The target is an ANTAR domain-containing protein from Arthrobacter sp. Soil762.

Target sequence: MQERAIREAALVNEQLQLALNTRVLIEQAKGVIAHTAGVDMDAAFNLLWNHARANSQSLHMTAGRIVGRSLTL

Starting antibody Fv, with heavy (HC) and light (LC) chains each numbered sequentially: VH: EVQLLESGGGLVQPGGSLRLSCAVSGIDFGDSIINWVRQAPGKGLEWIGIILPAGDTDYATWAKGRFTISRDNSKNTVYLQMNSLRAEDTAVYYCARLIPGYGGLSGLDLWGQGTLVTVSS VL: DIQMTQSPSSVSASVGDRVTITCQSSPSISNIFLSWYQQKPGKAPKLLIYEASNLQSGVPSRFSGSGSGTDFTLTISSLQPEDFATYYCGGGDKNTNFMTFGGGTKVEIK

Predicted complex (target, then binder):
């Protein structure tokens, strides 16, 4: 019983950390796109979104490639 | 704490029009991708349409031409304009958000409580 | 257009049972576009699973998602009293921003 509660709490914490990390990465990618493509942040997000959907990739993965400069939009 | 709140539902005559609002409170409206979804009494969920941060929209085929989604980023609000209403449009109308990085490309991770629209003579 | 066919339409089950719900897409879709929702009477839907198999934050680990292509499954490993609800799948595709819901599966107490 107590082991299950501890395990569930650790899972929730891991999920929250992943969500925060992904959010930061997306904001960074938007900034890179806004600079390289010369667009505002809303348009940068649309470029990120459209690319992720067209390639059937998560926003996390697409944003990471943009921040790491292996992908340019 | 991010919340969605629908408003503007009520009783309307067939052929009439109604504008629903979806107010987004919390720290991050600008990245919000808002969907409208409806549910007729005792029925399943029916997707209506979507609006992206820059204002791009898409609609279900049955909604196109009658329903229009718009957003006002200065008011943190998305709207659903419904025209030429019919009895079959009677439903609870939800706005639902996709948060980048949580629900992926199609998961709606935050829903409002819904607003009832009744189309009746 | 994507069609999502969900089965069964209802299931009667007891606390502790393993419950499996199936959603079939036509045509095939990428896992990244598949999600599962729970809805209790009088409440808005709640996201359970995104990208076919990823558990949403705050959702109990007894829920899991699997499948790919045309066939997707939601499993509740040990049904709890709070799990009696209606479940929906949602799907989309890479070519549009459209979304389609399955018809729903009502999980009822026996």
């Amino acid at each position: 019983m107590q082991e299950r509660a501890i395990r569930e709490a650790a899972l929730v914490n891991e999920q929250l950390q992943l969500a925060l990390n992904t959010r930061v990465l997306i904001e960074q990618a938007k900034g890179v796109i806004a600079h390289t493509a010369g667009v505002d942040m809303d348009a940068a997000f649309n470029l990120l979104w459209n690319h992720a959907r067209a390639n059937s990739q998560s926003l996390h993965m697409t944003a990471g490639r943009i921040v790491g400069r292996s992908l340019t939009l | 704490e991010v919340q969605l709140l629908e408003s503007g539902g009520g009783l309307v005559q067939p052929g009439g029009s109604l504008r629903l609002s979806c107010a987004v409170s919390g720290i991050d409206f600008g990245d919000s991708i808002i969907n409208w979804v409806r549910q007729a009494p005792g029925k399943g969920l029916e997707w209506i349409g979507i609006i992206l941060p820059a204002g791009d929209t898409d609609y279900a085929t049955w909604a196109k031409g009658r329903f229009t989604i718009s957003r006002d980023n200065s008011k943190n609000t998305v709207y659903l304009q419904m025209n030429s209403l019919r009895a079959e449009d009677t439903a609870v109308y939800y706005c639902a958000r996709l948060i980048p990085g949580y629900g992926g490309l199609s998961g709606l991770d935050l829903w409002g409580q819904g607003t009832l629209v009744t189309v009746s003579s | 257009d994507i069609q999502m066919t969900q089965s069964p339409s209802s299931v009667s089950a007891s606390v502790g049972d393993r419950v499996t719900i199936t959603c079939q897409s036509s045509p095939s879709i990428s896992n990244i576009f598949l999600s599962w929702y729970q809805q209790k009477p009088g409440k808005a839907p709640k996201l359970l699973i995104y990208e076919a198999s990823n558990l949403q934050s705050g959702v109990p680990s007894r829920f899991s998602g699997s499948g790919s292509g045309t066939d997707f499954t939601l499993t509740i490993s040990s049904l709890q009293p709070e799990d009696f609800a209606t479940y929906y799948c949602g799907g989309g595709d890479k070519n549009t921003n459209f979304m389609t819901f399955g018809g729903g599966t009502k999980v009822e107490i026996k």

All structures and binding effects here are inferred by computation, not observed in experiments.

The mutant HC L98N is computed to be neutral. The leucine in CDR-H3 rests against target W49, whereas the polar asparagine only grazes it, and HC P100 loses contact with target I26 and F45. This packing seems dispensable here, and the starting design remains the current lead.

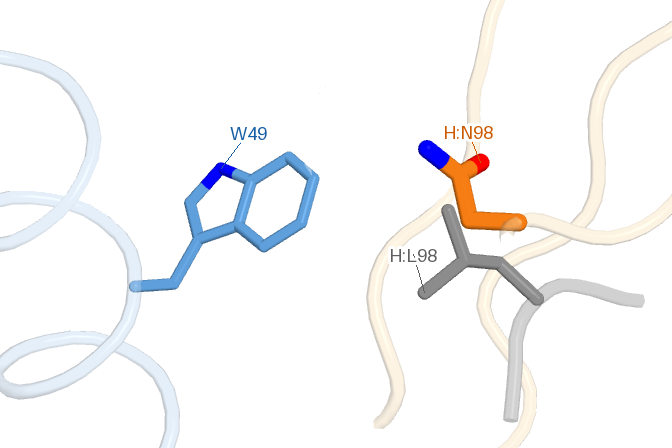
HC L98N beside target W49, with the old side chain gray, the new one orange and the target blue. These views use one predicted model apiece and draw its polar contacts as dashes; some don't hold up in repeat predictions, and the text doesn't count them.

LC S57L is computed to be favorable. The small serine in CDR-L2 hardly reaches target Q15, while leucine lies against V12, Q15 and L16. Covering this largely nonpolar stretch of helix probably explains the gain. This mutant becomes the current lead.

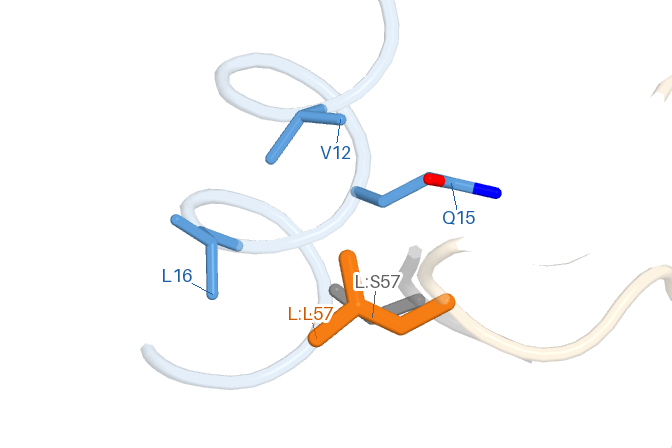
LC S57L with target V12, Q15 and L16.

The swap HC P53H is computed to be unfavorable. Proline in CDR-H2 sits against target D42 and F45, and histidine keeps only F45. HC D31 loses its salt bridge to target K30, and HC P100 leaves I26 and F45, although HC Y102 gains L18 and LC N97 settles against W49. The bulkier ring may shift the neighboring loops. Proline stays.

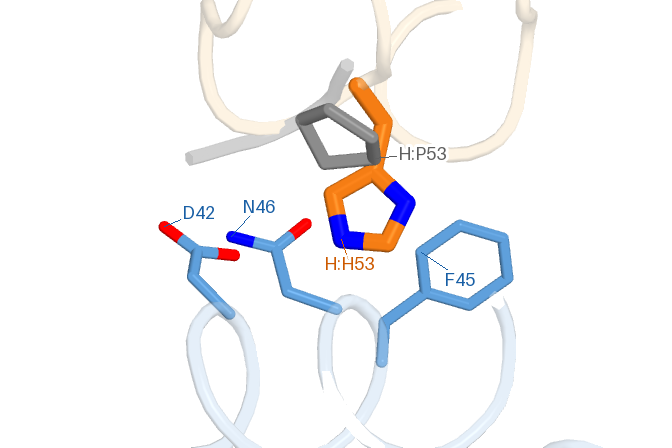
HC P53H with target D42, F45 and N46.

LC L57N is also computed to be unfavorable, so leucine is retained. Asparagine still meets target Q15 but gives up V12 and L16. Since it is similar to leucine in size, the comparison suggests that nonpolar character is what this patch rewards.

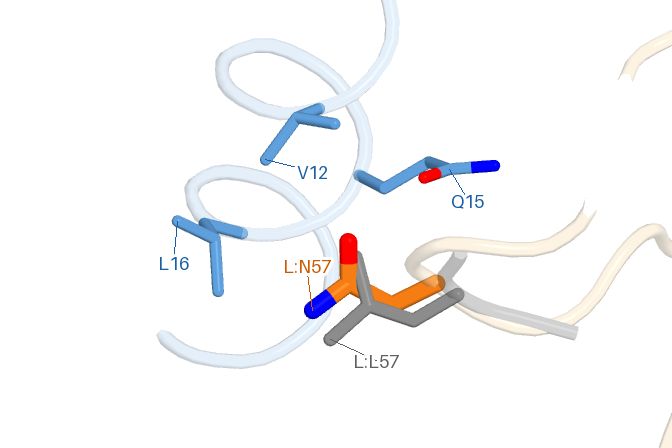
LC L57N with target V12, Q15 and L16.

For HC L105T, the computed effect is neutral. Leucine in CDR-H3 nestles among target W49, A52, R53 and L59. Threonine trades that packing for a hydrogen bond to the L59 backbone, which may offset the loss. The current lead is unchanged.

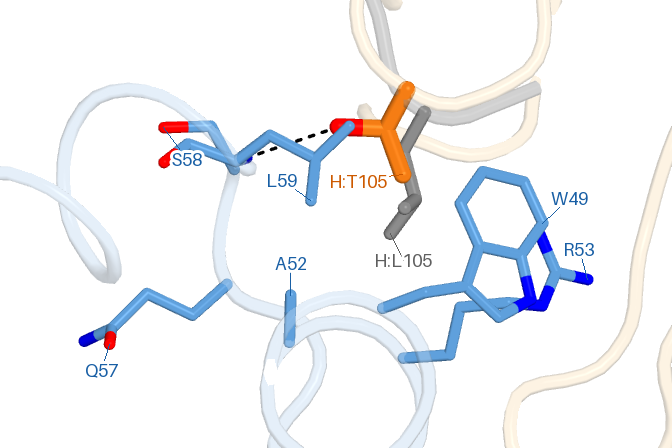
HC L105T with target W49, A52, R53 and L59 and their neighbors.

LC K94R is computed to make no difference and is not kept. Lysine in CDR-L3 leans on target A54, while arginine only brushes R53, A54 and S56. The charge is preserved, and the light contact seems to matter little.

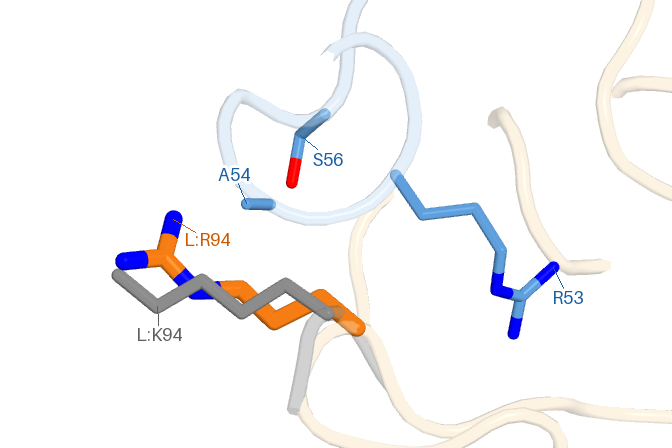
LC K94R with target R53, A54 and S56.

The mutant HC L105V is computed to be neutral and is set aside. Valine loses target A52 but still touches W49, R53 and L59, and its backbone hydrogen-bonds to R53. As with threonine, a shorter, branched side chain appears sufficient.

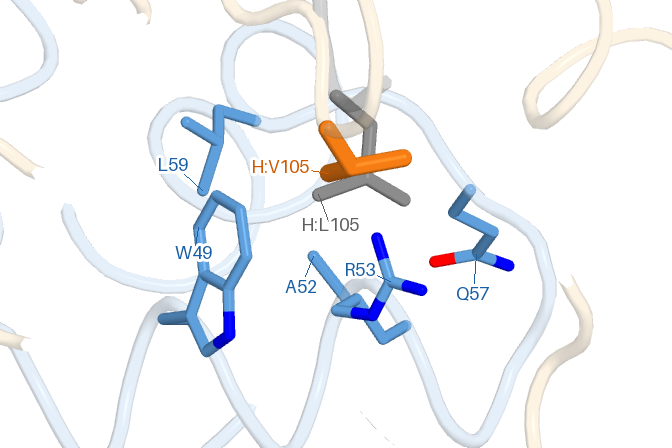
HC L105V with target W49, A52, R53 and L59.

With LC F33V, the computed outcome is again neutral. Phenylalanine in CDR-L1 covers target R53 and S56, whereas valine scarcely reaches R53. Elsewhere, HC N73 gains a hydrogen bond to target D42, LC K94 gains one to the A54 backbone, and LC I32 shifts from Q57 toward R53. These may balance the losses, which include HC L52 on target W49 and HC P100 on I26. Phenylalanine stays.

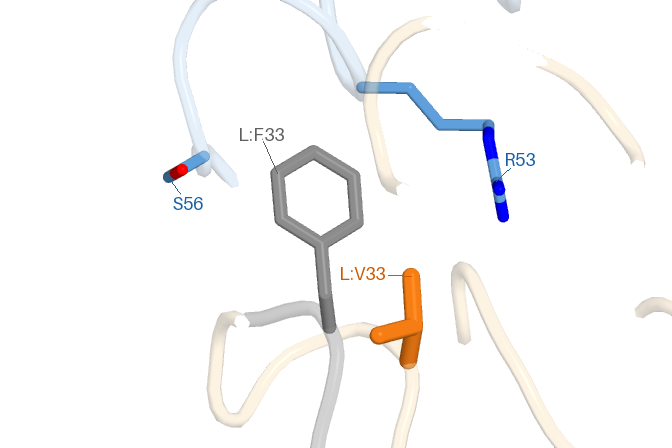
LC F33V with target R53 and S56.

LC N97D is computed to be neutral. Asparagine in CDR-L3 hydrogen-bonds to target W49 and R53. Aspartate makes a salt bridge with R53 instead, and HC P100 slips off target I26. The charge pair may merely repay the lost bonds, and the swap is not adopted.

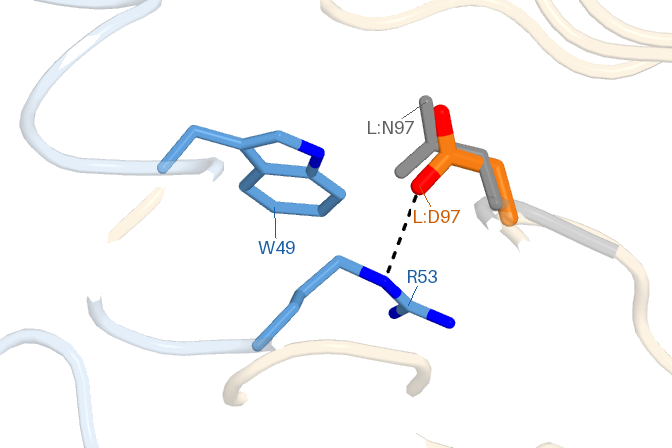
LC N97D with target W49 and R53.

HC G101W is computed to be favorable. Glycine, having no side chain, leaves CDR-H3 only skimming target A19, T22 and R23. Tryptophan lays a broad ring against them, probably burying enough surface to outweigh the loss of HC P100's contact with target I26. This mutant is now the current lead.

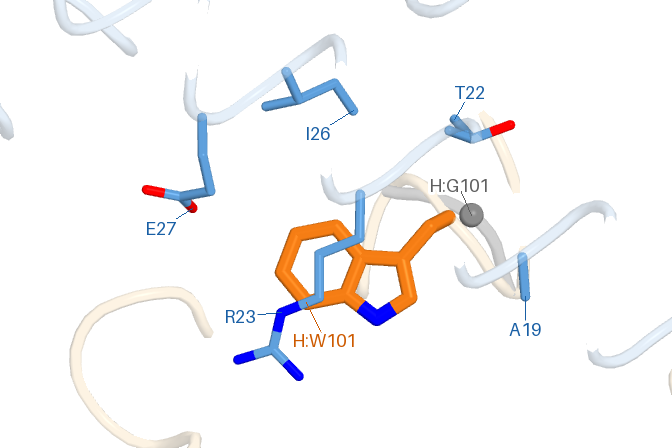
HC G101W with target A19, T22, R23, I26 and E27.

Together, HC A54S + HC L105T + LC S30G are computed to be favorable. HC S54 exchanges alanine's contact with target D42 for a hydrogen bond to N46. HC T105 keeps only the packing against target R53, losing W49, A52, L59 and the backbone bond to R53. LC G30, like serine, hardly meets target S56, and HC P100 regains I26. The new hydrogen bond is a plausible contributor, but no swap can be credited alone, and HC L105T by itself was neutral earlier. All three enter the current lead.

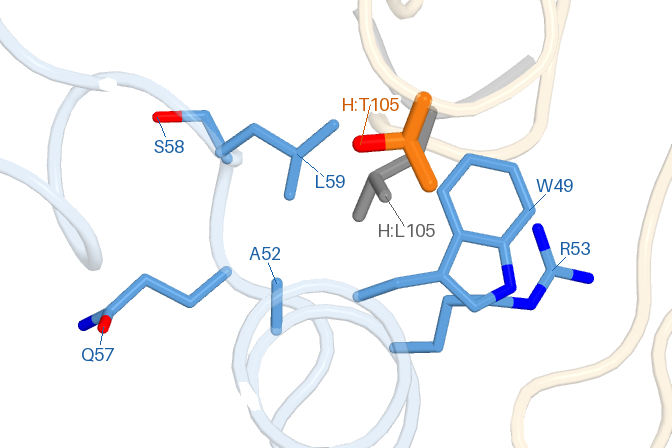
HC L105T with target W49, A52, R53 and L59 and their neighbors.

LC F33I is computed to be strongly unfavorable. Isoleucine holds target R53 but loses S56, while HC P100 leaves I26 and LC L55 loses its backbone bond to Q15. New contacts from HC T105 to target W49 and from LC K94 to the A54 backbone evidently do not compensate. Valine was tolerated here in an earlier lead, so losing the aromatic ring does not by itself explain a drop this large. Phenylalanine is retained.

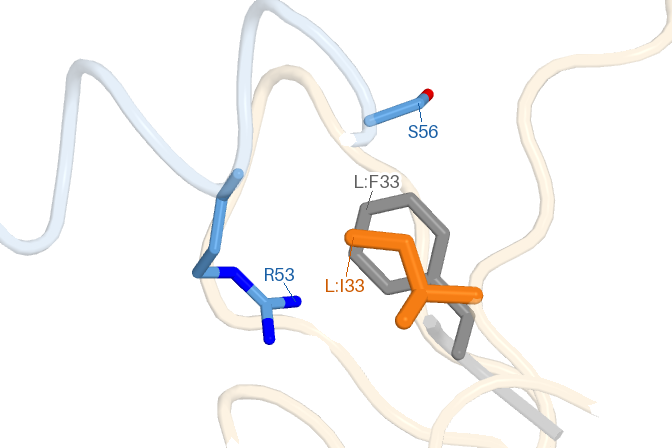
LC F33I with target R53 and S56.

The combination HC S54D + HC G104N + LC T96L is computed to be strongly unfavorable and is dropped. HC D54 keeps the hydrogen bond to target N46 and presses against D42 and N46. HC N104, like glycine, only skims target L59, and LC L96 loses threonine's backbone bond to R53. HC D31 also loses its salt bridge to target R23, HC D56 its bond to N46, and HC W101 its contact with T22, although new backbone bonds reach target R53, Q15 and E8. These scattered losses may account for the result, but they cannot be traced to one swap.

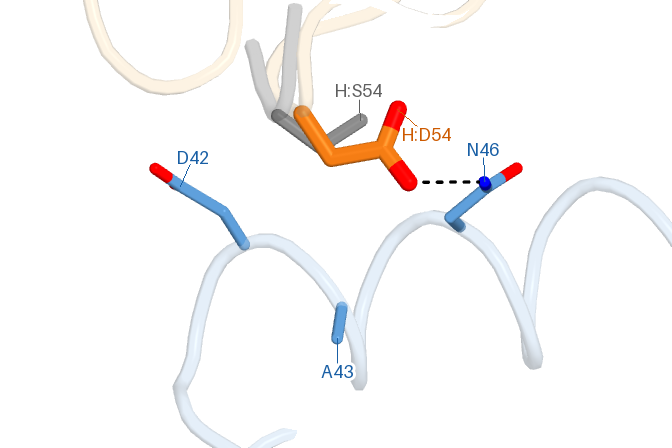
HC S54D with target D42, A43 and N46.

HC D56E is computed to be neutral. Both acids hydrogen-bond from CDR-H2 to target N46, so the extra length appears to add nothing. Aspartate stays.

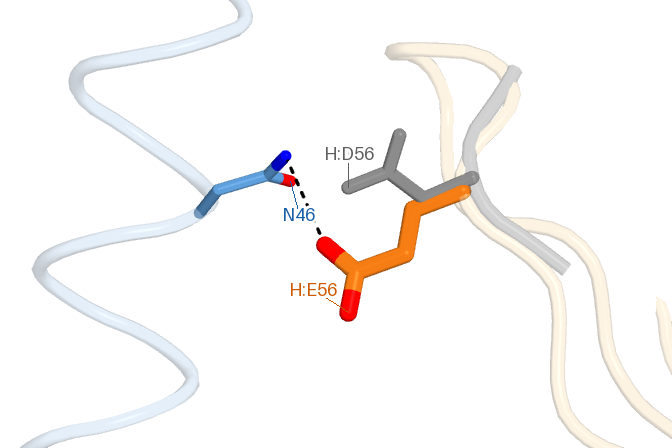
HC D56E with target N46.

On the current lead, LC K94R is once more computed to be neutral. Lysine now only grazes target R53, A54 and S56, and arginine adds a hydrogen bond to the A54 backbone. Such a bond may be worth little at an exposed edge, and the swap is left out.

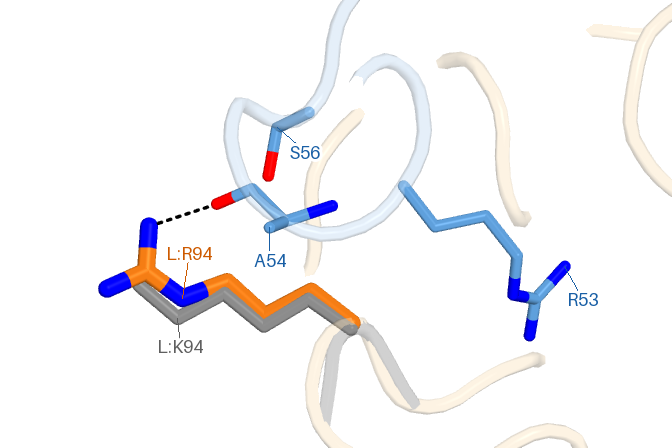
LC K94R with target R53, A54 and S56.

The swap LC Q56N is computed to have no appreciable effect and is not kept. Glutamine in CDR-L2 has only a glancing contact with target Q15. The mutant bonds to Q15 through its backbone, suggesting that the side chain matters little.

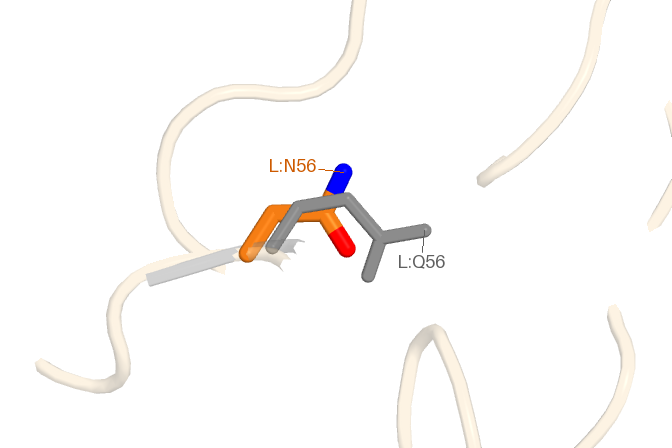
LC Q56N, with no target residue close enough to be drawn.

HC P53T + LC I32W + LC N97D is computed to be strongly unfavorable. In the current lead, HC P53 rests on target F45, LC I32 lies along the S56–S58 loop, and LC N97 bonds to W49 and R53. The mutant cannot be placed reliably on the target, so its contacts are unknown. LC N97D alone was neutral earlier, which tentatively points to the other swaps or the combination. Tryptophan might crowd the target loop, but this is not isolated. None is carried forward.

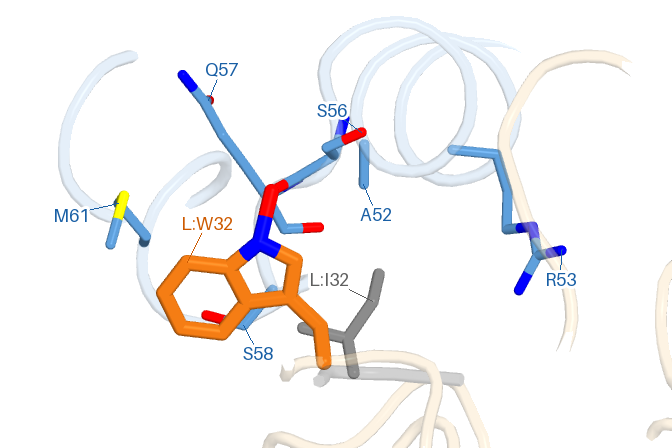
LC I32W with target A52, R53, S56, Q57, S58 and M61.

HC L52M + HC P53D + LC I32V is computed to be neutral. HC M52 keeps leucine's contact with target W49, and LC V32 still follows the S56–S58 loop. HC D53 stays on target F45 but brings a negative charge near D42. HC T105 gains packing on target W49 and hydrogen bonds to R53, while HC D31 loses its salt bridge to R23 and HC P100 loses I26. Gains and losses may cancel, and the current lead stands.

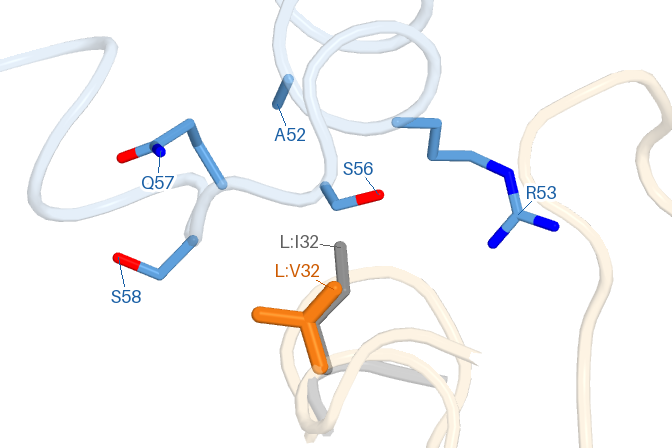
LC I32V with target A52, R53, S56, Q57 and S58.

The best design overall carries HC A54S + HC G101W + HC L105T + LC S30G + LC S57L. It is computed to be far more favorable than the start, and its interface is modelled with confidence.

Final sequence: VH: EVQLLESGGGLVQPGGSLRLSCAVSGIDFGDSIINWVRQAPGKGLEWIGIILPSGDTDYATWAKGRFTISRDNSKNTVYLQMNSLRAEDTAVYYCARLIPWYGGTSGLDLWGQGTLVTVSS VL: DIQMTQSPSSVSASVGDRVTITCQSSPSIGNIFLSWYQQKPGKAPKLLIYEASNLQLGVPSRFSGSGSGTDFTLTISSLQPEDFATYYCGGGDKNTNFMTFGGGTKVEIK

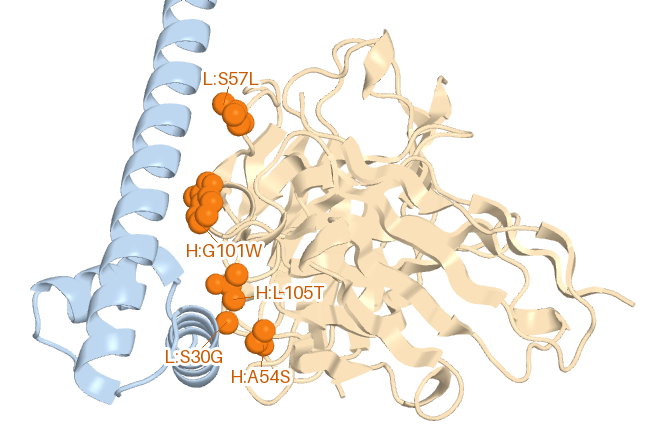
The final complex, with the target pale blue, the binder pale orange and the side chains that differ from the start as orange spheres.

The predictions favor filling loosely covered patches of target helix with sizable hydrophobic side chains: leucine at LC 57 against target Q15 and L16, and tryptophan at HC 101 against A19, T22 and R23. These build on nonpolar packing by HC I33, L52, P53, L98 and P100 around target F45 and W49, and by LC I32 and F33 along target R53 and the S56–S58 loop. The favored design also has polar partners: HC S54 and D56 for target N46, HC D31 for R23, and LC N97 and the backbones of LC D93 and T96 for R53. HC 105 accepts leucine, valine or threonine, and conservative swaps at HC 56, LC 56 and LC 94 offer no computed gain.

The predictions disfavor a polar side chain at LC 57, histidine at HC 53 and, in the final background, isoleucine at LC 33. Aspartate at HC 54 and tryptophan at LC 32 warrant caution, though each was tried only alongside other swaps. Adding a hydrogen bond or salt bridge does not reliably improve predicted binding, and the clearest single gains come from covering more target surface.